Side-chain replacements in a minibinder against a Bacteroidota CoA-binding protein

The target was a CoA-binding protein from Bacteroidota.

Target sequence: MNKMTNKVTLVVGASINEIRYSNMAVKLLTNYGHSVYAYAVKIGKIDNIEIMTQWPANGSIDTVTMYVGVQRQFDLYDKIIELKPRRIIFNPGTENTELANILISENIEVVINCSLVMLRGGIY

Starting minibinder: QEKLKFSEEQMEEIVDIQVERYKKKLKEDPEAGKKFLEESLEYFKEVLPEEQYKEESELMKKAIQ

A model of the two together, with the target as the first chain:
Amino acid sequence: MNKMTNKVTLVVGASINEIRYSNMAVKLLTNYGHSVYAYAVKIGKIDNIEIMTQWPANGSIDTVTMYVGVQRQFDLYDKIIELKPRRIIFNPGTENTELANILISENIEVVINCSLVMLRGGIY
Amino acid sequence: QEKLKFSEEQMEEIVDIQVERYKKKLKEDPEAGKKFLEESLEYFKEVLPEEQYKEESELMKKAIQ
């Protein structure tokens, strides 16, 4: 009933640990009717969503929601550029000016916000 | 290393989400719910700026009374 238009989302830094904000994000995205790909360095499962260690196919993702810090982002720069999402959301603690500037130059929308708050507020 | 910095509006919404989760766990299993809250507060102390941690923990204690 309270579903948004499906914005296919890649959660970078997904965790099976329910106290982590990235775990909450996977669950809330699914509850709001978004298709979720969960990515992390360790395999796992959140409800019916598999946490993958392999990067998704180029062109398959509308929104990247970032939950890993700057240091872990270095290996993802080229992957995100090649993925060509419509936008990336840098959640609190993940802000990266260098990557943001690169992605803007690649015509990827950069959002500095909190995905959980955006979902609850109907602005995702 | 780097702390999660929420805006004041974001913090209010995050607390609401967390309170909903804690209440659900407490209803399902009071012992597991208390443990979940304790572990969550330890995590938040580690990752939130001290002021936001104190604010969040205070709001959560008040809301689950």

All structures and binding effects described here were computed, not measured.

The first round replaced Q with E at binder position 10 and Q with A at position 18, and the variant was predicted to bind worse than the start. In the first helix, Q10 had hydrogen-bonded to target N113 and rested against V117, while Q18 lay against target M24. The variant could not be placed reliably, and neither replacement could be blamed alone.

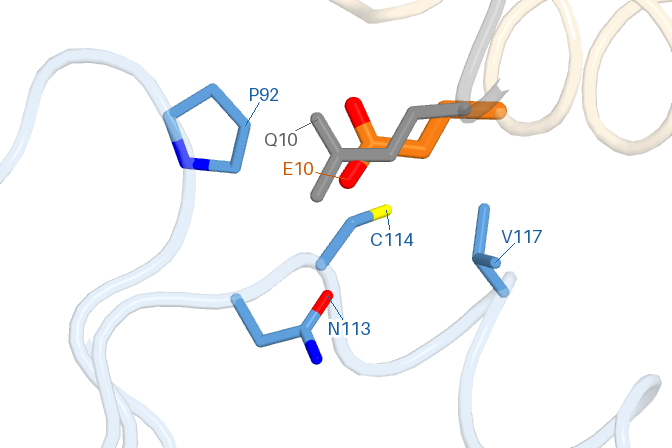
Q to E at position 10 near target P92, N113, C114 and V117, with the old side chain gray, the new one orange and target residues blue. These views use one predicted model apiece and draw its polar contacts as dashes; the text follows the consensus of the predictions, so the two can differ.

Round two tried E to D at position 39, and predicted binding stayed about the same. In the second helix, E39 had only grazed target I19. The shorter aspartate sat more snugly against it without apparent benefit, so the starting design remained the incumbent.

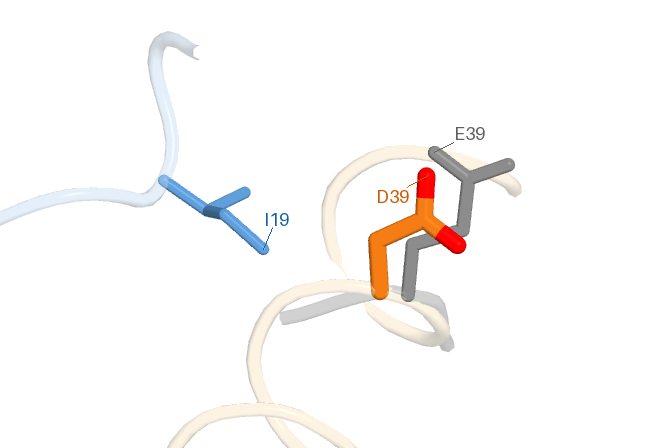
E to D at position 39, beside target I19.

With E to K at position 2 and E to I at position 13, round three was predicted to bind better. The binder's loop residue E2 had sat near the like charge of target E95, whereas lysine formed a salt bridge with it and touched G93. Isoleucine gave up E13's salt bridge to target R120 but still packed against V117 and R120. Either charge relief or a greasier contact could have helped, and both replacements entered the incumbent.

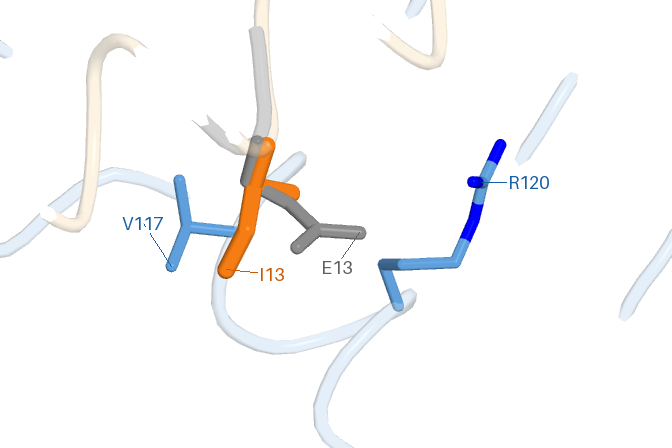
E to I at position 13, with target V117 and R120.

Round four combined I to E at position 17 with F to R at position 36 and was predicted to bind far worse. Binder I17 had rested on target L116 and R120, and F36 on target E18 and I19. No dependable bound structure emerged. Although each new charge was opposite to a target neighbour's, the nonpolar packing probably mattered more at one or both sites. The pair was dropped.

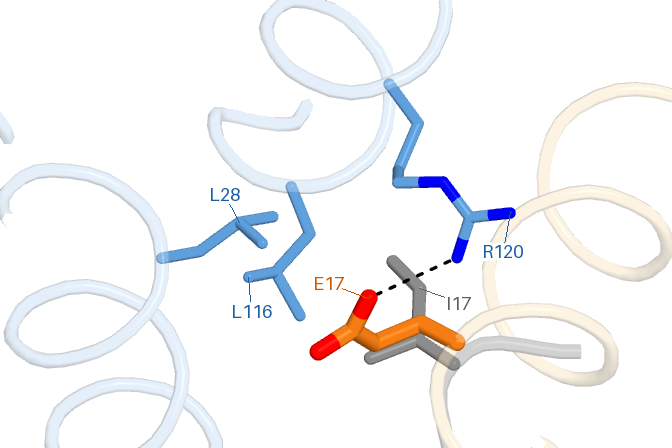
I to E at position 17, near target L28, L116 and R120.

In round five, I to K at position 17 and S to W at position 40 gave a variant predicted to bind far worse, which was discarded. Its placement was uncertain, but lysine might have clashed in charge with target R120, and tryptophan might have crowded target I19, which S40 had touched in the starting design.

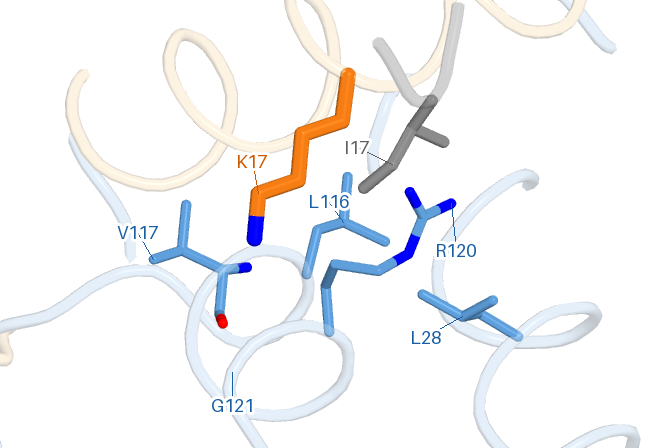
I to K at position 17, laid onto the earlier design's pose, with target L28, L116, V117, R120 and G121.

Round six changed Y to K at position 43 and was predicted to bind far worse. The tyrosine, on the second helix, had lain against target I19 and R20, and the model found no convincing arrangement without it. Swapping a broad ring for a flexible positive chain beside an arginine plausibly cost packing and added repulsion. Y43 stayed.

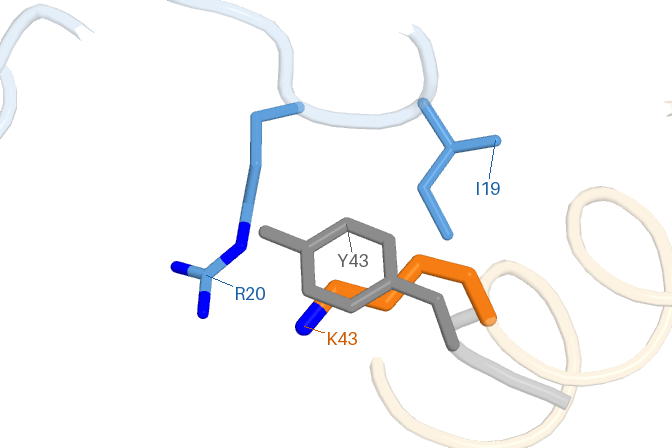
Y to K at position 43, with target I19 and R20.

The replacement of L with V at position 4, in round seven, was predicted to bind worse. From the binder's N-terminal loop, leucine had reached both target Y21 and P92. Valine reached only P92, and a hydrogen bond from binder Q18 to target Y21 also vanished. Valine seemed too short, and leucine was retained.

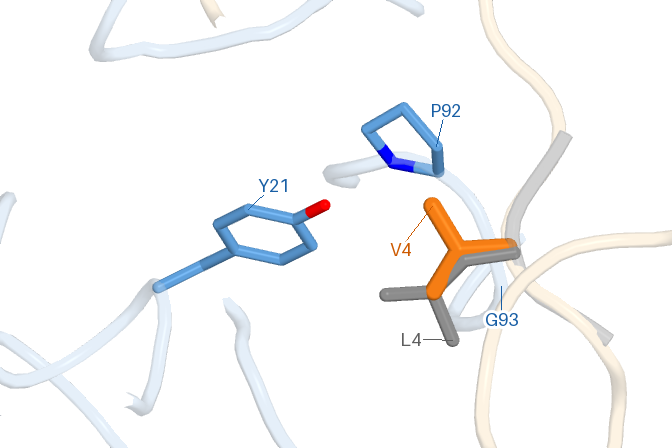
L to V at position 4, among target Y21, P92 and G93.

Round eight changed L to Q at position 48 and was predicted to bind better. This loop leucine had hardly met target Y21, while the glutamine amide hydrogen-bonded to it. That bond apparently outweighed losses elsewhere: binder I14 and Q18 let go of target Y21, and binder R21 lost a hydrogen bond to target N23. Q48 joined the incumbent.

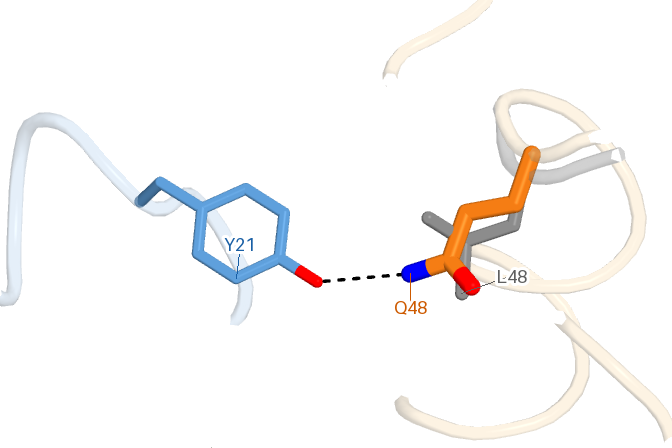
L to Q at position 48, beside target Y21.

K to H at position 2 left predicted binding essentially unchanged in round nine. The incumbent's lysine now lay against target G93 without its earlier salt bridge, and histidine made the same contact. A full positive charge therefore seemed dispensable, though K2 was kept.

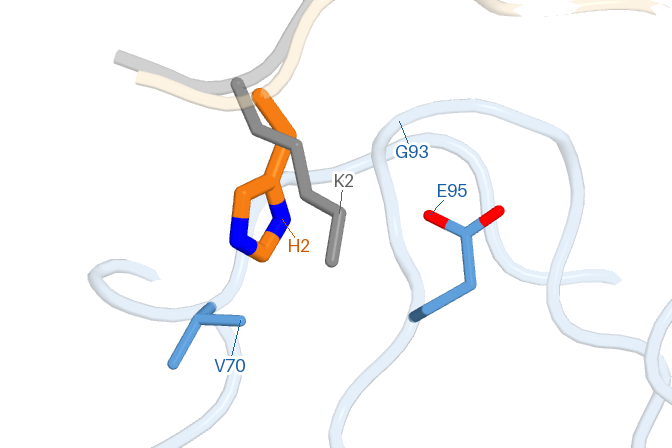
K to H at position 2, near target V70, G93 and E95.

Round ten paired K to N at position 25 with E to A at position 39 and was predicted to bind far worse. Binder K25 had formed a salt bridge with target E18, while E39 only brushed target I19. Losing the bridge was the likelier cause, but the paired change and an unreliable modelled complex left that open. Neither was kept.

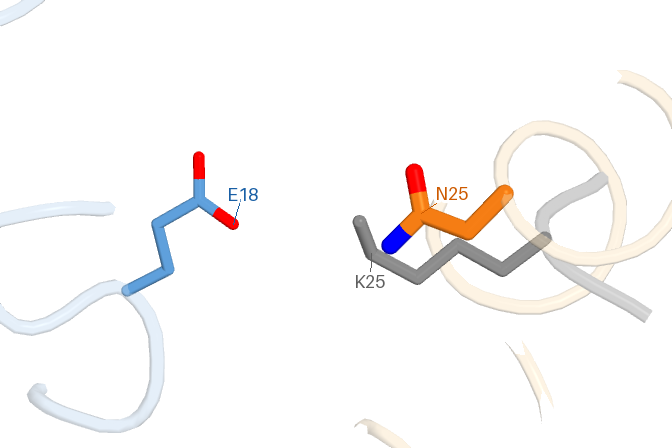
K to N at position 25, with target E18.

For round eleven, Q to E at position 18 came with R to Q at position 21, and the variant was predicted to bind better. Binder position 18 traded packing on target M24 for a hydrogen bond to target Y21, whose hydroxyl is a natural partner for a carboxylate. Binder R21 had bonded to the backbone of target E18 and leaned on M24, whereas glutamine only skimmed both. The pair became part of the incumbent, with their separate contributions unresolved.

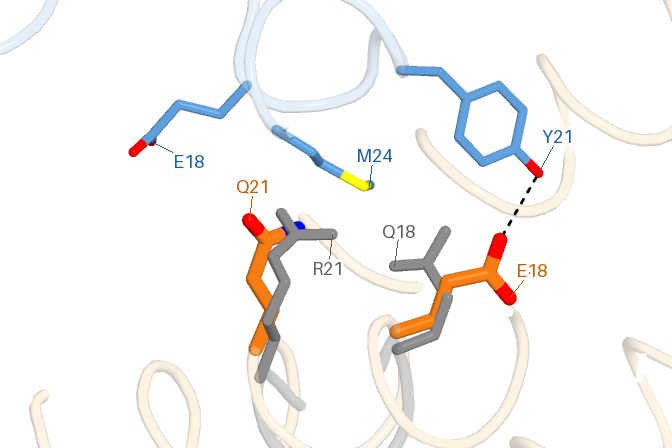
Q to E at position 18 and R to Q at position 21, with target E18, Y21 and M24.

Round twelve, Q to N at position 10, was predicted to bind worse. Asparagine kept the contact with target V117 but lost the hydrogen bond to N113, presumably because its amide fell one carbon short. Q10 remained.

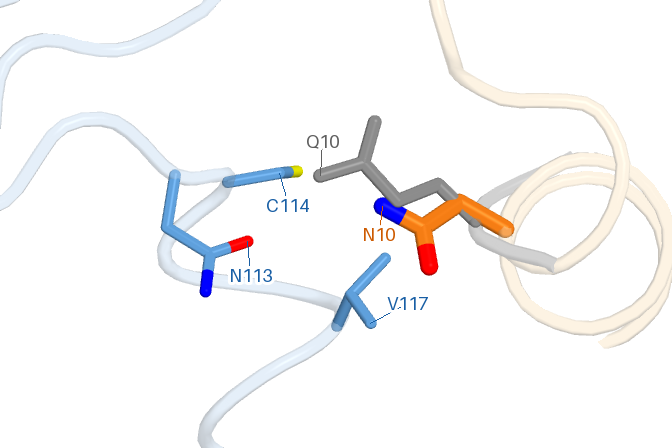
Q to N at position 10, near target N113, C114 and V117.

In round thirteen, E to M at position 18 was predicted to bind far worse. Methionine settled against target M24, and binder E39 gained packing on target I19, but the hydrogen bond to target Y21 was gone. Nonpolar contact seemed a poor substitute, so the glutamate stayed.

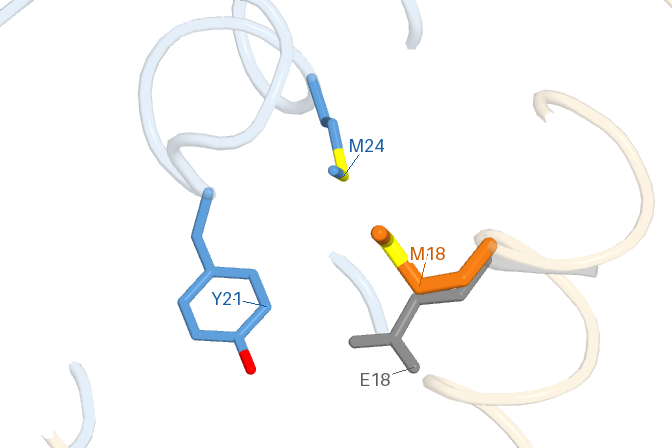
E to M at position 18, with target Y21 and M24.

I to S at position 14 and E to Q at position 39 made up round fourteen, which was predicted to bind far worse. Binder I14 had covered target L116 and V117, while E39 was marginal to target I19. The variant had no trustworthy binding position and was dropped. A small polar serine on that hydrophobic patch was the main suspect, though it was not tested alone.

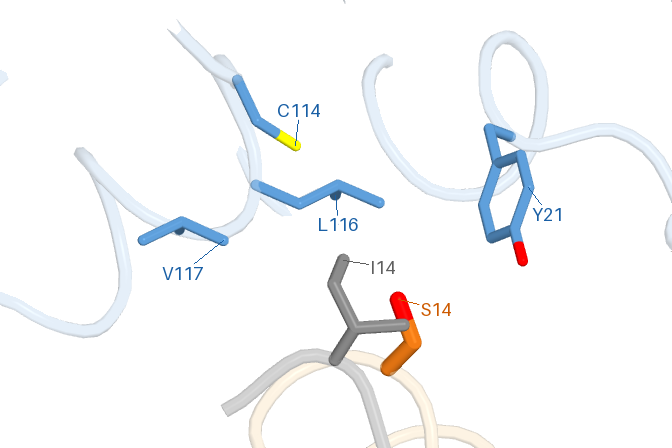
I to S at position 14, laid onto the earlier design's pose, with target Y21, C114, L116 and V117.

Round fifteen tried L to W at position 4 and was predicted to bind worse, leaving the incumbent in place. Tryptophan preserved the contacts with target Y21 and P92 and added Y67. These contacts did not explain the decline, though the bulky ring may have fitted awkwardly.

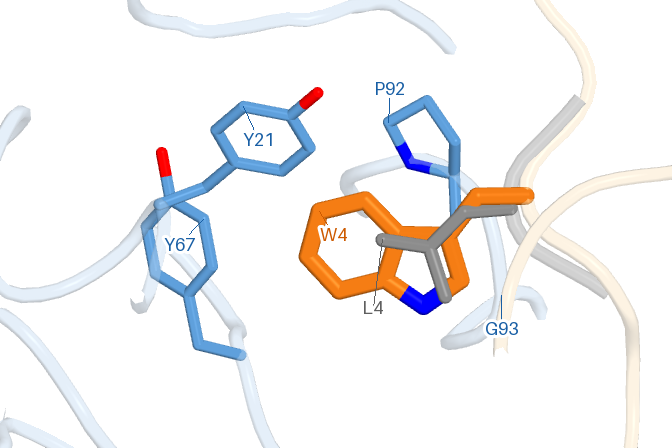
L to W at position 4, among target Y21, Y67, P92 and G93.

With K to E at position 5 and E to Y at position 18, round sixteen was predicted to bind worse. Either residue at binder position 5 only grazed target P92. The new tyrosine packed against target I19, Y21 and M24 and bonded to the I19 backbone, but gave up the hydrogen bond to Y21. Elsewhere, binder I17 and Y43 gained packing, while K2 lost a bond to the target E95 backbone and F36 left target E18. The missing Y21 bond again looked costly, although the loop's charge reversal could have contributed. Both replacements were dropped.

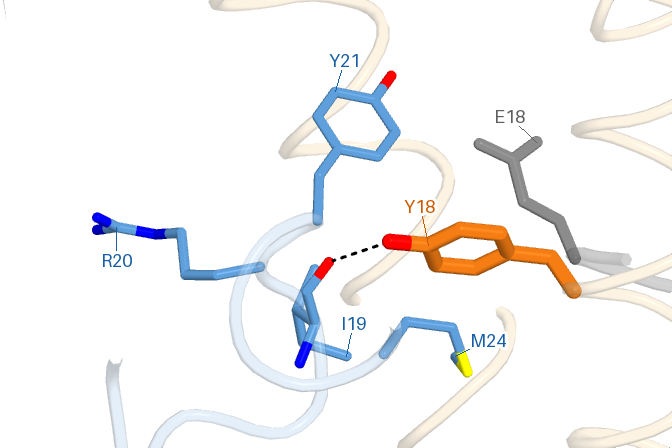
E to Y at position 18, with target I19, R20, Y21 and M24.

In round seventeen, L to I at position 4 was predicted to bind better and was kept. Isoleucine held on to target Y21 and released P92, so the contacts alone did not account for the gain. Its shape may have suited the site, reaching the ring that valine missed without tryptophan's bulk.

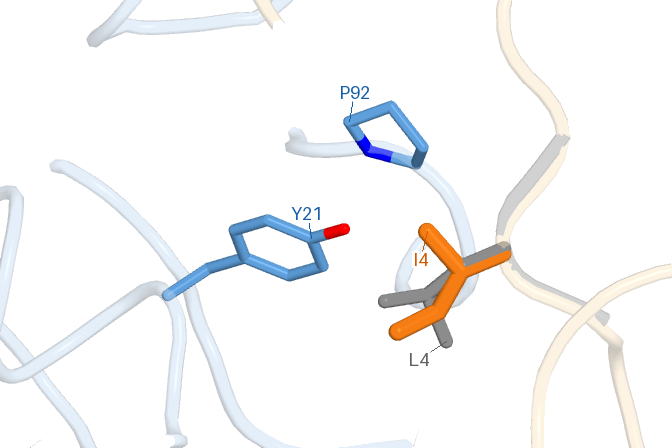
L to I at position 4, with target Y21 and P92.

That variant was the best overall, carrying K2, I4, I13, E18, Q21 and Q48. It was predicted to bind far better than the start, with a confidently modelled interface.

Final minibinder: QKKIKFSEEQMEIIVDIEVEQYKKKLKEDPEAGKKFLEESLEYFKEVQPEEQYKEESELMKKAIQ

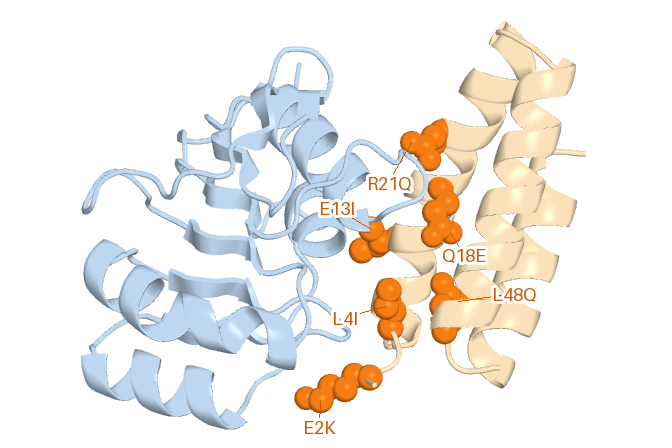
The final complex, with the target pale blue, the binder pale orange and side chains that differ from the start as orange spheres.

The predictions favored a binder that surrounded target Y21, with isoleucine at position 4 and phenylalanines at 6 and 44 for packing, and glutamate at 18 and glutamine at 48 for hydrogen bonds. Along the target's L116, V117 and R120, they favored isoleucines at binder positions 13, 14 and 17, flanked by a glutamine at 10 long enough to reach target N113 and a glutamate at 20 paired with R120. Against the target's E18 to R20 loop, the best design kept aromatic rings at 36 and 43 and lysine at 25. Lysine or histidine served at position 2, near target E95.

The predictions argued against valine or tryptophan at binder position 4, a shorter amide at 10, methionine at 18 and lysine at 43. On the weaker evidence of paired replacements, they also discouraged charged or small polar residues at the hydrophobic positions 14, 17 and 36, bulk at 40, tyrosine at 18 and loss of the positive charge at 25.